# Substitutions in an antibody Fv against a lipoyl-binding domain

The target is a lipoyl-binding domain-containing protein from the PVC group.

Target sequence: MKLKMKMPDLSANEAEIEVVRWLIEPGQAVKRGQPLVEVQTDKAVVEVEALATGVLVEHCVAPGAVVTVGQAIAVLEIAELP

Starting Fv, with each chain numbered sequentially: VH: QVQLQESGPGLVKPSETLSLTCTVSGGSNISNALAWGWIRQPPGKGLEWIGSIYLTGRILYNPSLKSRVTISVDTSKNQFSLKMNSMTAADTAVYYCARDGLQSGWFDVVDSKNDGDYWGQGTLVTVSS VL: QSALTQPPSVSGAPGQRVAISCTGSSARNFENNPVHWYQQLPRTAPKLLIYGNDKRPSGVPDRFSGSQSGTSASLVITGLQPEDEADYFCQSFEDSLKAVVFGTGTKVTVL

In silico complex, binder last:
Amino acid sequence: MKLKMKMPDLSANEAEIEVVRWLIEPGQAVKRGQPLVEVQTDKAVVEVEALATGVLVEHCVAPGAVVTVGQAIAVLEIAELP
Amino acid sequence: QVQLQESGPGLVKPSETLSLTCTVSGGSNISNALAWGWIRQPPGKGLEWIGSIYLTGRILYNPSLKSRVTISVDTSKNQFSLKMNSMTAADTAVYYCARDGLQSGWFDVVDSKNDGDYWGQGTLVTVSS
Amino acid sequence: QSALTQPPSVSGAPGQRVAISCTGSSARNFENNPVHWYQQLPRTAPKLLIYGNDKRPSGVPDRFSGSQSGTSASLVITGLQPEDEADYFCQSFEDSLKAVVFGTGTKVTVL
């Protein structure tokens, strides 16, 4: 199953968020809670964690892109558990 | 095929706590879905989402109900449950449990062989003295 | 209480086309939070009809179609049949509430 992961609420602000760099590349496995992408808010540089365990399929946005909370940023492929 | 079945009392007194359980059967593991949720429908009216537990481990509640609602999961029994405190006549409704194969909160489904979502048949809960 | 507005009813003769709108606030973005559509036959549970704005689950006839334009979405039924007489609900996620929201519902009547 492929899912678009959305930019989570980082500080309860609706401020614009700049993508600094990806920490995981397409084709790599990720675990829920693993740092996925580094972003710049108006207050700090923070790491956004993967919200589910699976494989990163796609970066929906490039470094330098400005995004908002709820905007799709990655495609994850998750496996169904037995 | 996946089946969901609501169980619990059909009659609740005002101010008491409603307790419903959803049993998932037919080969689906409760851990294998994007979300599991509770939805209600007052007679002759629209659908109201109560809350859901997501594969992220998070639980979200309808803000208007949040103060009196608790959703829990028992993976060993393949069940999830709803408790709603302080019931009033306004809470009289058909209560549905559902597997939500489609989620628009933290994730959107891009591509799925999902044959849709699955709903229980619903259980009427009447709040009356 | 719903953040999504639908017409209360629409009607058509057998074989005709009907459309049901689903409209959110100006801040609604169905590209980021897709709309889903449910059919509810009398005295039954809702059944998923369209997901992800425009995708049909297995077993849903191709005379049902969905689309969106950002703040508004539409369900279209072509070749209307008597068994299509039901209530139809749109559903999406509201980011500002962190909540699932349903539309107000539309009764389709086949004349």
């Amino acid at each position: 199953m492929k899912l678009k992961m959305k930019m989570p609420d980082l500080s309860a602000n609706e401020a614009e968020i700049e993508v600094v760099r990806w920490l995981i590349e397409p084709g790599q496995a990720v675990k829920r809670g693993q740092p996925l992408v580094e972003v710049q808010t108006d207050k700090a540089v923070v790491e956004v964690e993967a919200l589910a365990t699976g494989v990163l399929v796609e970066h929906c946005v490039a470094p330098g892109a400005v995004v908002t909370v709820g905007q799709a940023i990655a495609v994850l492929e998750i496996a169904e558990l037995p | 095929q996946v089946q969901l079945q609501e169980s619990g009392p059909g009659l609740v007194k005002p101010s008491e706590t409603l307790s419903l359980t959803c049993t998932v059967s037919g080969g689906s593991n409760i851990s294998n879905a994007l979300a599991w949720g509770w939805i209600r429908q007052p007679p002759g009216k629209g659908l109201e989402w109560i809350g859901s537990i997501y594969l992220t481990g998070r639980i979200l509640y309808n803000p208007s109900l949040k103060s009196r609602v608790t959703i829990s999961v028992d993976t060993s029994k393949n069940q999830f449950s709803l408790k709603m405190n302080s019931m009033t006549a306004a809470d009289t409704a058909v209560y549905y449990c559902a597997r939500d194969g489609l989620q628009s909160g933290w994730f959107d489904v891009v591509d799925s062989k999902n044959d849709g979502d699955y709903w229980g048949q619903g259980t009427l809960v009447t709040v009356s003295s | 209480q719903s953040a999504l507005t639908q017409p209360p009813s629409v009607s058509g003769a057998p074989g005709q086309r009907v459309a049901i709108s689903c409209t959110g606030s100006s801040a609604r973005n169905f590209e980021n939070n897709p709309v889903h559509w449910y059919q509810q036959l009398p005295r039954t549970a809702p059944k998923l009809l369209i997901y992800g704005n425009d995708k049909r689950p297995s077993g849903v006839p191709d005379r049902f179609s969905g689309s969106q334009s950002g703040t508004s979405a539409s369900l279209v039924i072509t070749g209307l049949q008597p068994e299509d007489e039901a209530d139809y609900f749109c559903q999406s996620f509201e980011d500002s509430l962190k909540a699932v929201v349903f539309g107000t519902g539309t009764k389709v009547t086949v004349l």

All structures here, and every verdict on whether binding rises, falls or holds, are computed rather than measured.

## Variant 1

Carrying heavy D111N, the binder is predicted to bind worse than the incumbent, which is the starting design. Asp111, in CDR-H3, forms a backbone-to-backbone hydrogen bond with target Lys2. Asparagine could make the same bond, but the variant cannot be placed reliably on the target, so the cause is unclear. The substitution is dropped.

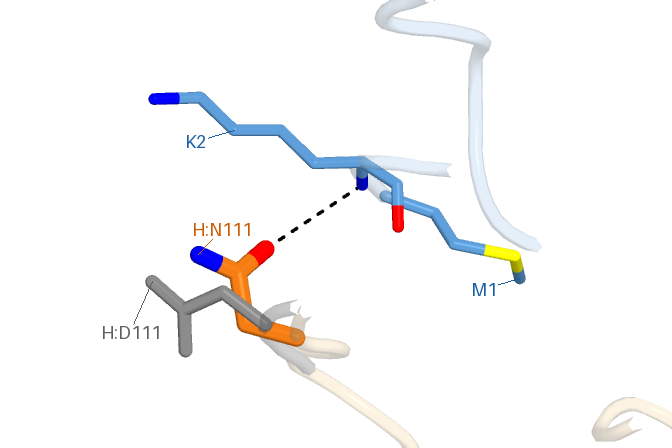
Heavy D111N beside target Met1 and Lys2, with the old side chain in gray, the new one in orange and target residues in blue. Only one of the repeated predictions is pictured each time, with dashes for its possible hydrogen bonds; the text goes by what most predictions agree on, which may be fewer bonds.

## Variant 2

Here is the forecast for the heavy D108T variant: it binds the target better, and it becomes the incumbent. Asp108, in CDR-H3, pairs its backbone with target Lys4 and forms a salt bridge with target Lys6. Threonine keeps the pairing and gives up the bridge, while heavy Asn114 gains a hydrogen bond to the backbone of target Leu81. Branched at its beta carbon, threonine favors an extended backbone, which may suit pairing with a target strand.

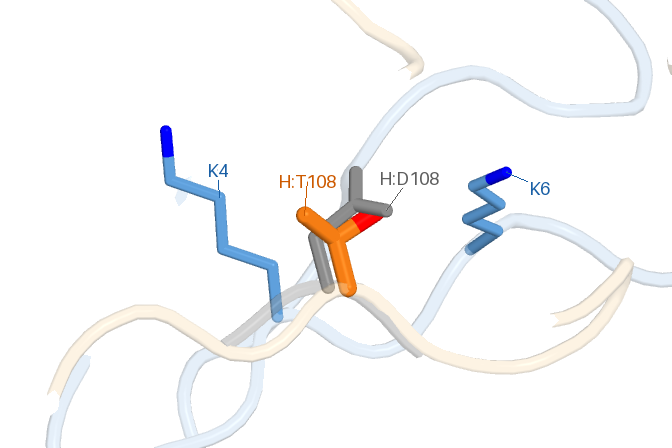
Heavy D108T with target Lys4 and Lys6.

## Variant 3

The sequence containing heavy S104R + D111N and light F93S is predicted to bind far more loosely, and is discarded. In the incumbent, the backbones of heavy Ser104 and Asp111 bond to target Lys6 and Lys2 respectively, and light Phe93, in CDR-L3, grazes Lys6. No dependable complex emerges for the variant. Arginine near a lysine could be repelled, but D111N has already done harm alone.

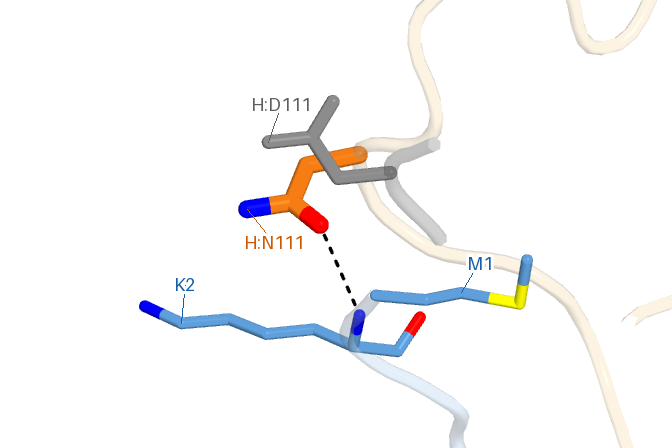
Heavy D111N with target Met1 and Lys2.

## Variant 4

Binding with heavy F107L + D111V + N114D is expected to worsen sharply, so the incumbent stays. All three positions lie in CDR-H3. Phe107 nestles against target Leu3, Met5, Leu51 and Ala52, Asp111 pairs with target Lys2, and Asn114 bonds to target Glu80 and Leu81. The variant's position on the target is uncertain. Leucine may fill the hydrophobic patch less well, and Asp114 would bring a negative charge toward Glu80.

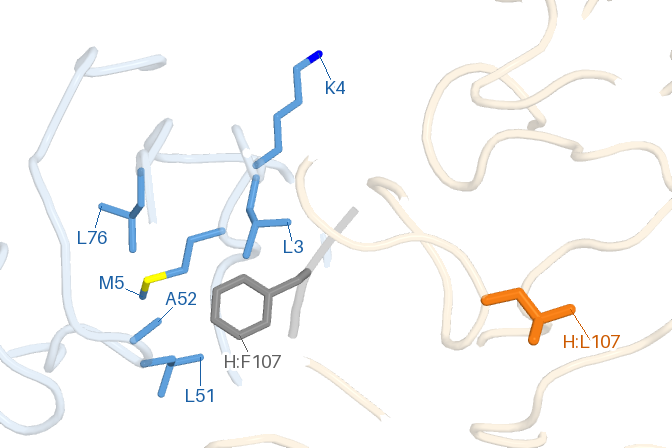
Heavy F107L, laid onto the earlier design's pose, with target Leu3, Met5, Leu51 and Ala52.

## Variant 5

For the binder in complex with the target, heavy N32D + S104R + D111S is predicted to reduce affinity greatly, and is rejected. Asn32, in CDR-H1, rests against target Leu81, a poor neighbor for a charged aspartate. Ser104 and Asp111 supply backbone bonds to target Lys6 and Lys2. The model offers no trustworthy arrangement for the variant, and although S104R again appears in a large loss, it is never tested alone.

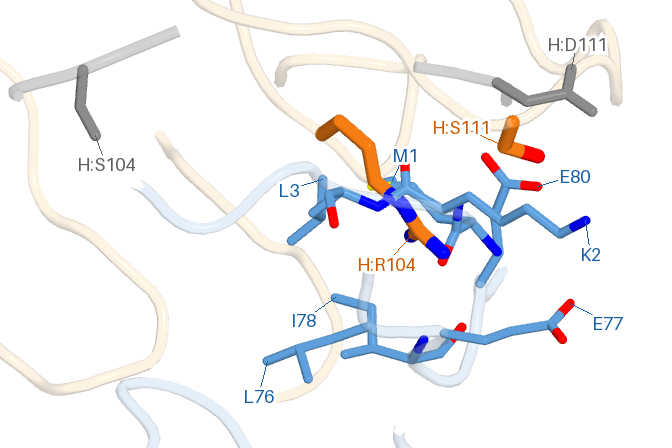
Heavy S104R + D111S, laid onto the earlier design's pose, with target residues including Met1, Lys2, Leu3 and Glu80.

## Variant 6

With heavy L55Y + G105K + F107L + T108K, the binder is predicted to grip the target far worse, and none of these is kept. Leu55, in CDR-H2, contacts target Arg32 and Ala52, and Phe107 covers the patch around target Leu3. Gly105 skims target Lys6, while Thr108 pairs with target Lys4. The new contacts cannot be read reliably, but adding two lysines opposite a lysine-rich strand plausibly causes repulsion.

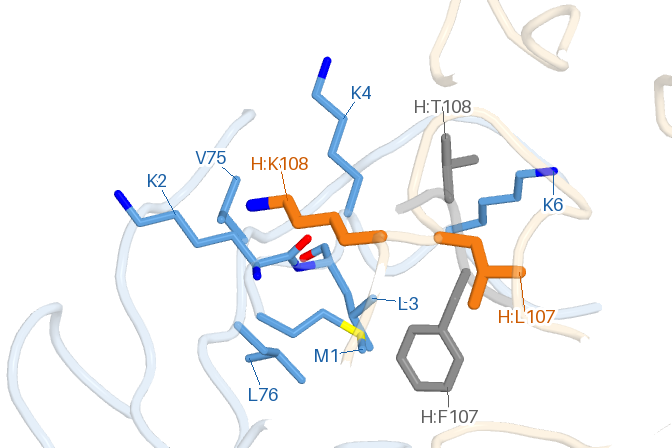
Heavy F107L + T108K, laid onto the earlier design's pose, with target residues including Lys2, Leu3, Lys4 and Lys6.

## Variant 7

Carrying heavy R99L + F107W + D111L, the binder is predicted to bind worse than the incumbent, which stands. Arg99, in CDR-H3, hydrogen-bonds to the backbone of target Pro82, something a leucine side chain cannot do. Tryptophan may be too bulky for the space Phe107 occupies by target Leu3, and Asp111, the partner of target Lys2, changes too. With the variant's placement unresolved, these explanations remain tentative.

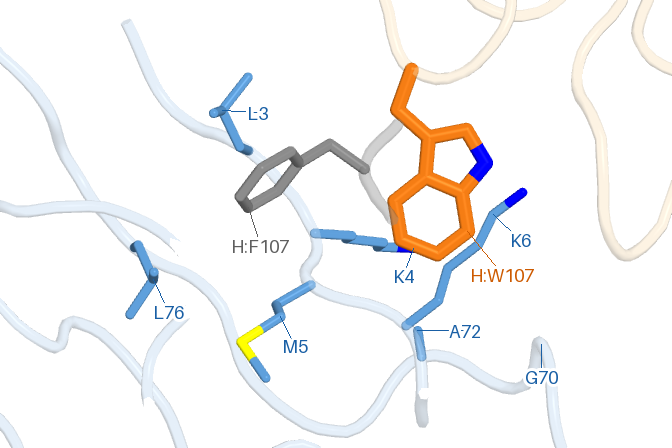
Heavy F107W, laid onto the earlier design's pose, with target residues including Leu3, Lys4, Met5 and Lys6.

## Variant 8

Here is the forecast for heavy A33G + T56N + V110I: it binds the target better, and all three carry forward. Ile110, in CDR-H3, keeps valine's backbone pairing with target Lys2 and its packing against Lys2, Leu3 and Lys4, and also reaches target Val75. That added hydrophobic contact is a plausible source of the gain, though it is not isolated. Asn56, in CDR-H2, stays against target Leu51 but loses threonine's backbone bond to target Arg32. Position 33, in CDR-H1, has no lasting contact either way.

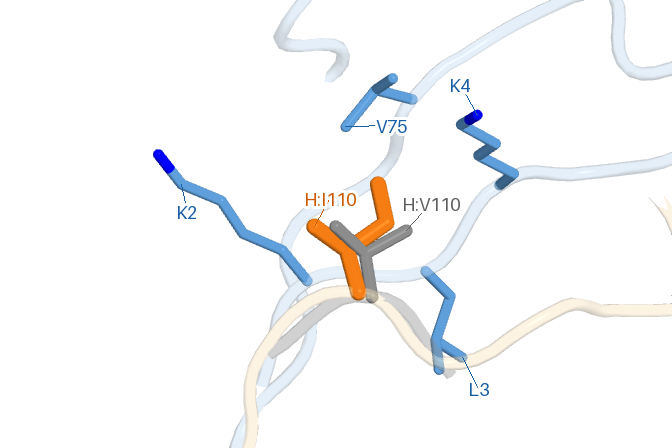
Heavy V110I with target Lys2, Leu3, Lys4 and Val75.

## Variant 9

The sequence containing heavy L55F + G105P + D111N and light D95F is predicted to bind more tightly, and becomes the incumbent. Heavy Phe55 lies against target Arg32 and Leu51, replacing leucine's backbone bond to Arg32 and its contact with Ala52. An aromatic ring suits both arginine's flat end and a leucine. Heavy Pro105 loses glycine's backbone bond to target Lys6, but heavy Ser104 picks one up. Light Phe95, in CDR-L3, trades a salt bridge with Lys6 for contact with target Val69 and Gly70.

Heavy Asn111 keeps the pairing with target Lys2. Since D111N was harmful alone, either its effect depends on context or the other substitutions outweigh it.

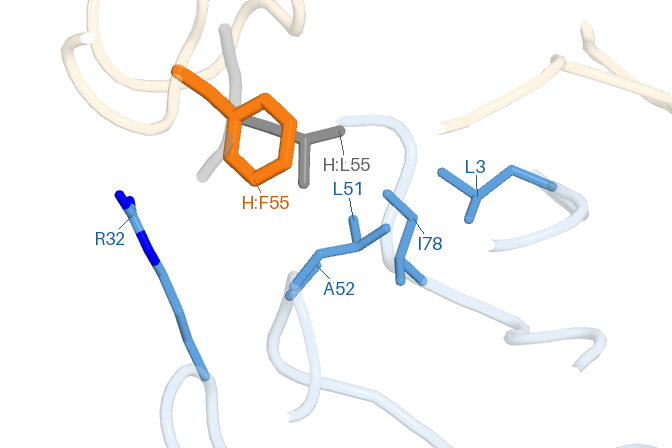
Heavy L55F with target residues including Arg32, Leu51 and Ala52.

## Variant 10

Binding with heavy N29G + L34F + S112D and light F95P is expected to worsen, so the set is dropped. In CDR-H1, Gly29 loses asparagine's backbone bond with target Pro82, and Phe34 gives up leucine's packing against target Met1, only brushing Leu3. Heavy Asp112 loses serine's hydrogen bond to target Glu80, perhaps because like charges repel. Light Pro95 leaves target Val69 and Gly70. Heavy Phe107 regains contacts with target Met5, Leu51 and Ala52, apparently without making up the difference.

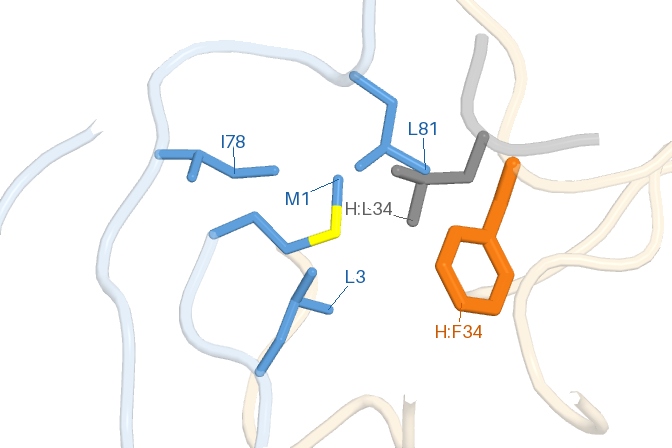
Heavy L34F with target Met1, Leu3, Ile78 and Leu81.

## Variant 11

For the bound Fv, heavy G101P + Q103D with light F95G is predicted to enhance affinity, and becomes the incumbent. Neither CDR-H3 position touches the target steadily before or after, and light Gly95 loses the packing against target Val69 and Gly70. The contacts therefore do not explain the gain. Proline might stiffen the loop, and aspartate might complement the target's lysines from a distance. Light Phe95, at least, appears dispensable.

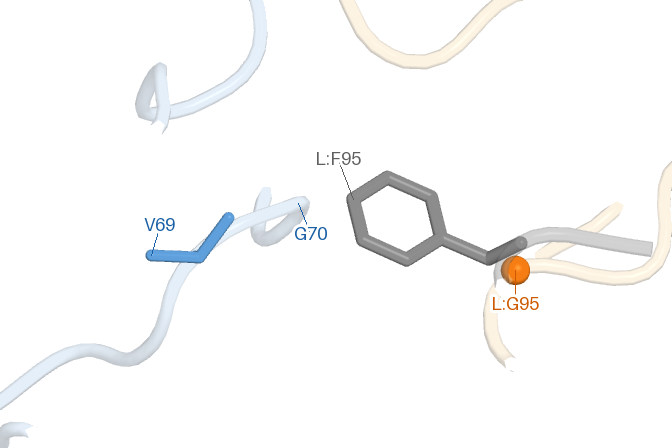
Light F95G with target Val69 and Gly70.

## Variant 12

With heavy G27I + S104D + V109Y, the binder is predicted to grip the target far worse, and the incumbent remains. In CDR-H3, Tyr109 meets target Leu3, whereas valine sits against Met1. Heavy Asn111 loses its pairing with target Lys2, heavy Thr108 loses a hydrogen bond to target Lys6, and heavy Arg58 comes close to the like-charged target Arg32. The larger ring may be disturbing the strand pairing. Asp104 keeps serine's backbone bond to Lys6, while Ile27, in CDR-H1, loses a faint contact with target Pro82.

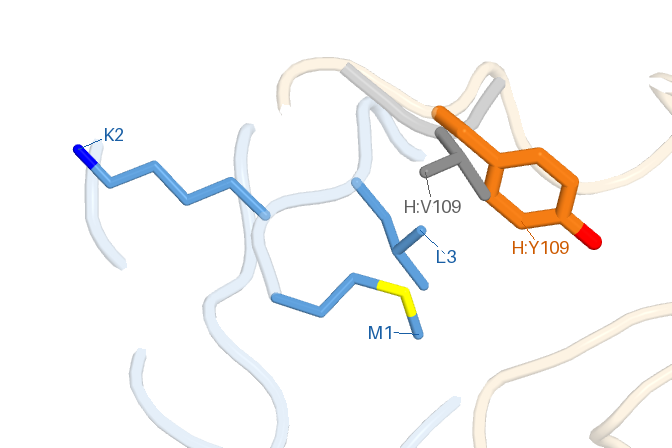
Heavy V109Y with target Met1, Lys2 and Leu3.

## Variant 13

Carrying heavy V109M + I110G + N111K, the binder is predicted to bind far worse than the incumbent, and is set aside. Gly110 keeps the backbone bond with target Lys2 but has no side chain to cover Lys2, Leu3, Lys4 and Val75. Met109 loses the packing against target Met1, and Lys111 loses its position's pairing with Lys2, leaving both with only glancing contacts. This stretch seems to need well-fitting side chains to support its backbone bonds.

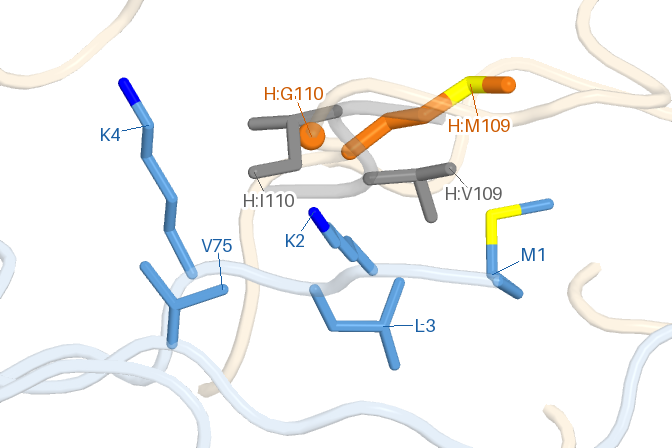
Heavy I110G + V109M with target Met1, Lys2, Leu3, Lys4 and Val75.

## Variant 14

Here is the forecast for heavy P105L + W106E + V109F: it binds the target far worse, and is not kept. Leu105, like proline, just grazes target Lys6. Glu106 preserves tryptophan's backbone pairing with Lys6 but puts a charge against hydrophobic target Leu51. Phe109 moves from target Met1 to Leu3, as tyrosine did, again suggesting that a ring fits poorly there. The binder shifts on the target, and heavy Asn32, Phe55 and Ser112 lose contacts with target Leu81, Leu51 and Glu80 respectively.

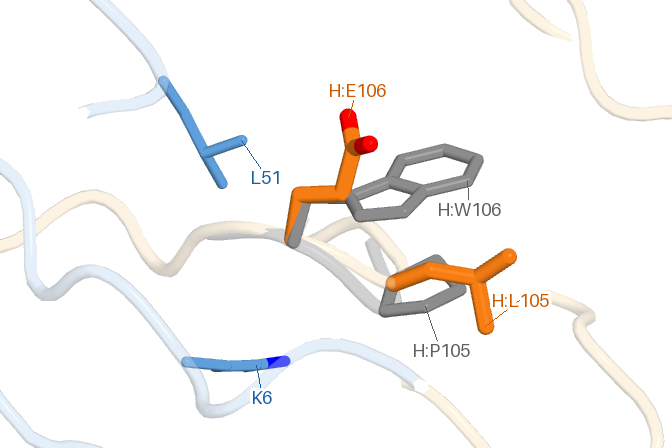
Heavy W106E + P105L with target Lys6 and Leu51.

## Variant 15

The sequence containing heavy L34D + F55L + S104N is predicted to bind far more loosely, and is rejected. Asp34 abandons target Met1, as might be expected when a charge replaces a hydrophobic side chain. Leu55 leaves target Arg32 and Leu51 for Leu81, while Asn104 retains the backbone bond to target Lys6. Heavy Val109 also loses Met1, and heavy Ser112 and Lys113 lose their bonds to target Glu80. A salt bridge gained between light Lys98 and target Asp9 does not appear to compensate.

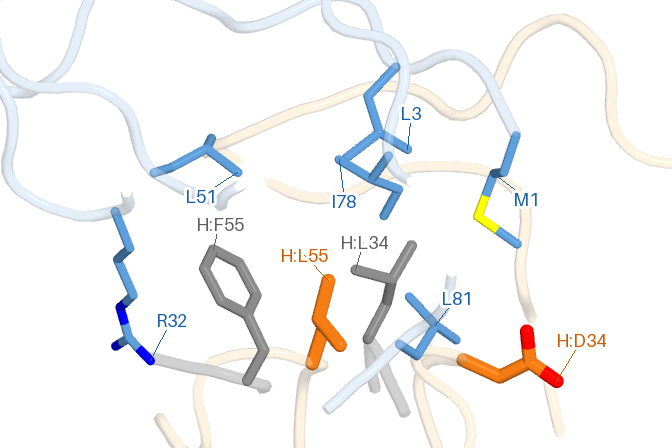
Heavy F55L + L34D with target residues including Met1, Arg32, Leu51 and Leu81.

## Variant 16

Binding with heavy G27F + W106Y + N111I + N114Y is expected to worsen greatly, so the incumbent stays. Tyr106 and Ile111 keep their positions' backbone pairing with target Lys6 and Lys2. Phe27 adds packing against target Leu81 and Pro82, while heavy Asn32 loses Leu81. Tyr114 lies against target Met1 and Glu80 but lacks asparagine's backbone bond to Glu80. These modest exchanges do not readily explain so large a drop, and they show that added packing is no guarantee of a gain.

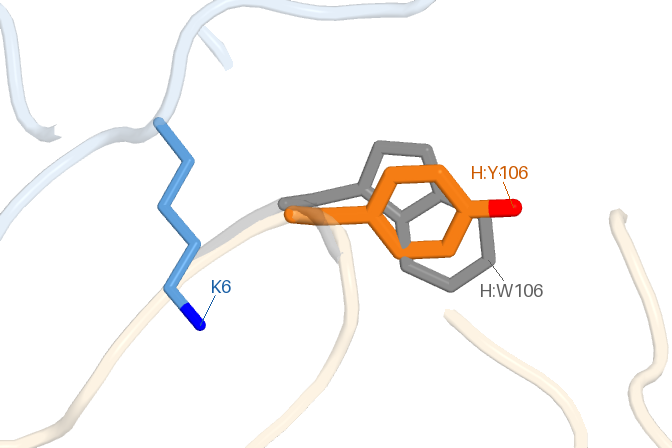
Heavy W106Y with target Lys6.

## The best design and what the target wants

Variant 11 is the best overall, with a confidently modelled interface and far better predicted binding than the start. It carries heavy A33G + L55F + T56N + G101P + Q103D + G105P + D108T + V110I + D111N and light D95G.

Final sequence: VH: QVQLQESGPGLVKPSETLSLTCTVSGGSNISNGLAWGWIRQPPGKGLEWIGSIYFNGRILYNPSLKSRVTISVDTSKNQFSLKMNSMTAADTAVYYCARDPLDSPWFTVINSKNDGDYWGQGTLVTVSS VL: QSALTQPPSVSGAPGQRVAISCTGSSARNFENNPVHWYQQLPRTAPKLLIYGNDKRPSGVPDRFSGSQSGTSASLVITGLQPEDEADYFCQSFEGSLKAVVFGTGTKVTVL

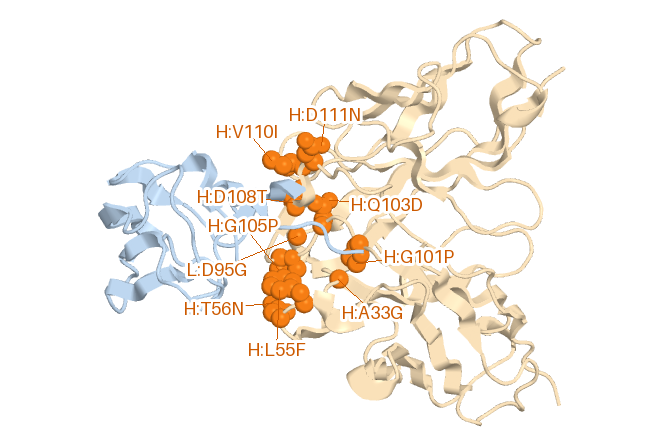
The whole final complex, with the target in pale blue, the binder in pale orange and side chains that differ from the start as orange spheres.

The predictions favor a CDR-H3 that runs along the target's first strand, pairing the backbones of heavy Trp106, Thr108 and Asn111 with target Lys6, Lys4 and Lys2. Heavy Ile110 also pairs with Lys2 and extends a hydrophobic side chain to target Val75. Threonine over aspartate at heavy 108 is the only gain traced to a single substitution, so the other preferences are less certain.

Around that strand, the favored design has compact hydrophobic heavy Val109 and Leu34 against target Met1, aromatic heavy Phe107 against Leu3, and heavy Phe55 against Arg32 and Leu51. At the target's tail, heavy Ser112, Lys113 and Asn114 hydrogen-bond to Glu80, heavy Asn32 meets Leu81, and heavy Ser28 bonds to Pro82. The light chain needs no large side chain at 95.

The predictions argue against new positive charges facing the lysine-rich strand, acidic residues beside Glu80 or the hydrophobic contacts, larger side chains at heavy 109, replacing heavy Phe107, and removing the side chain at heavy 110.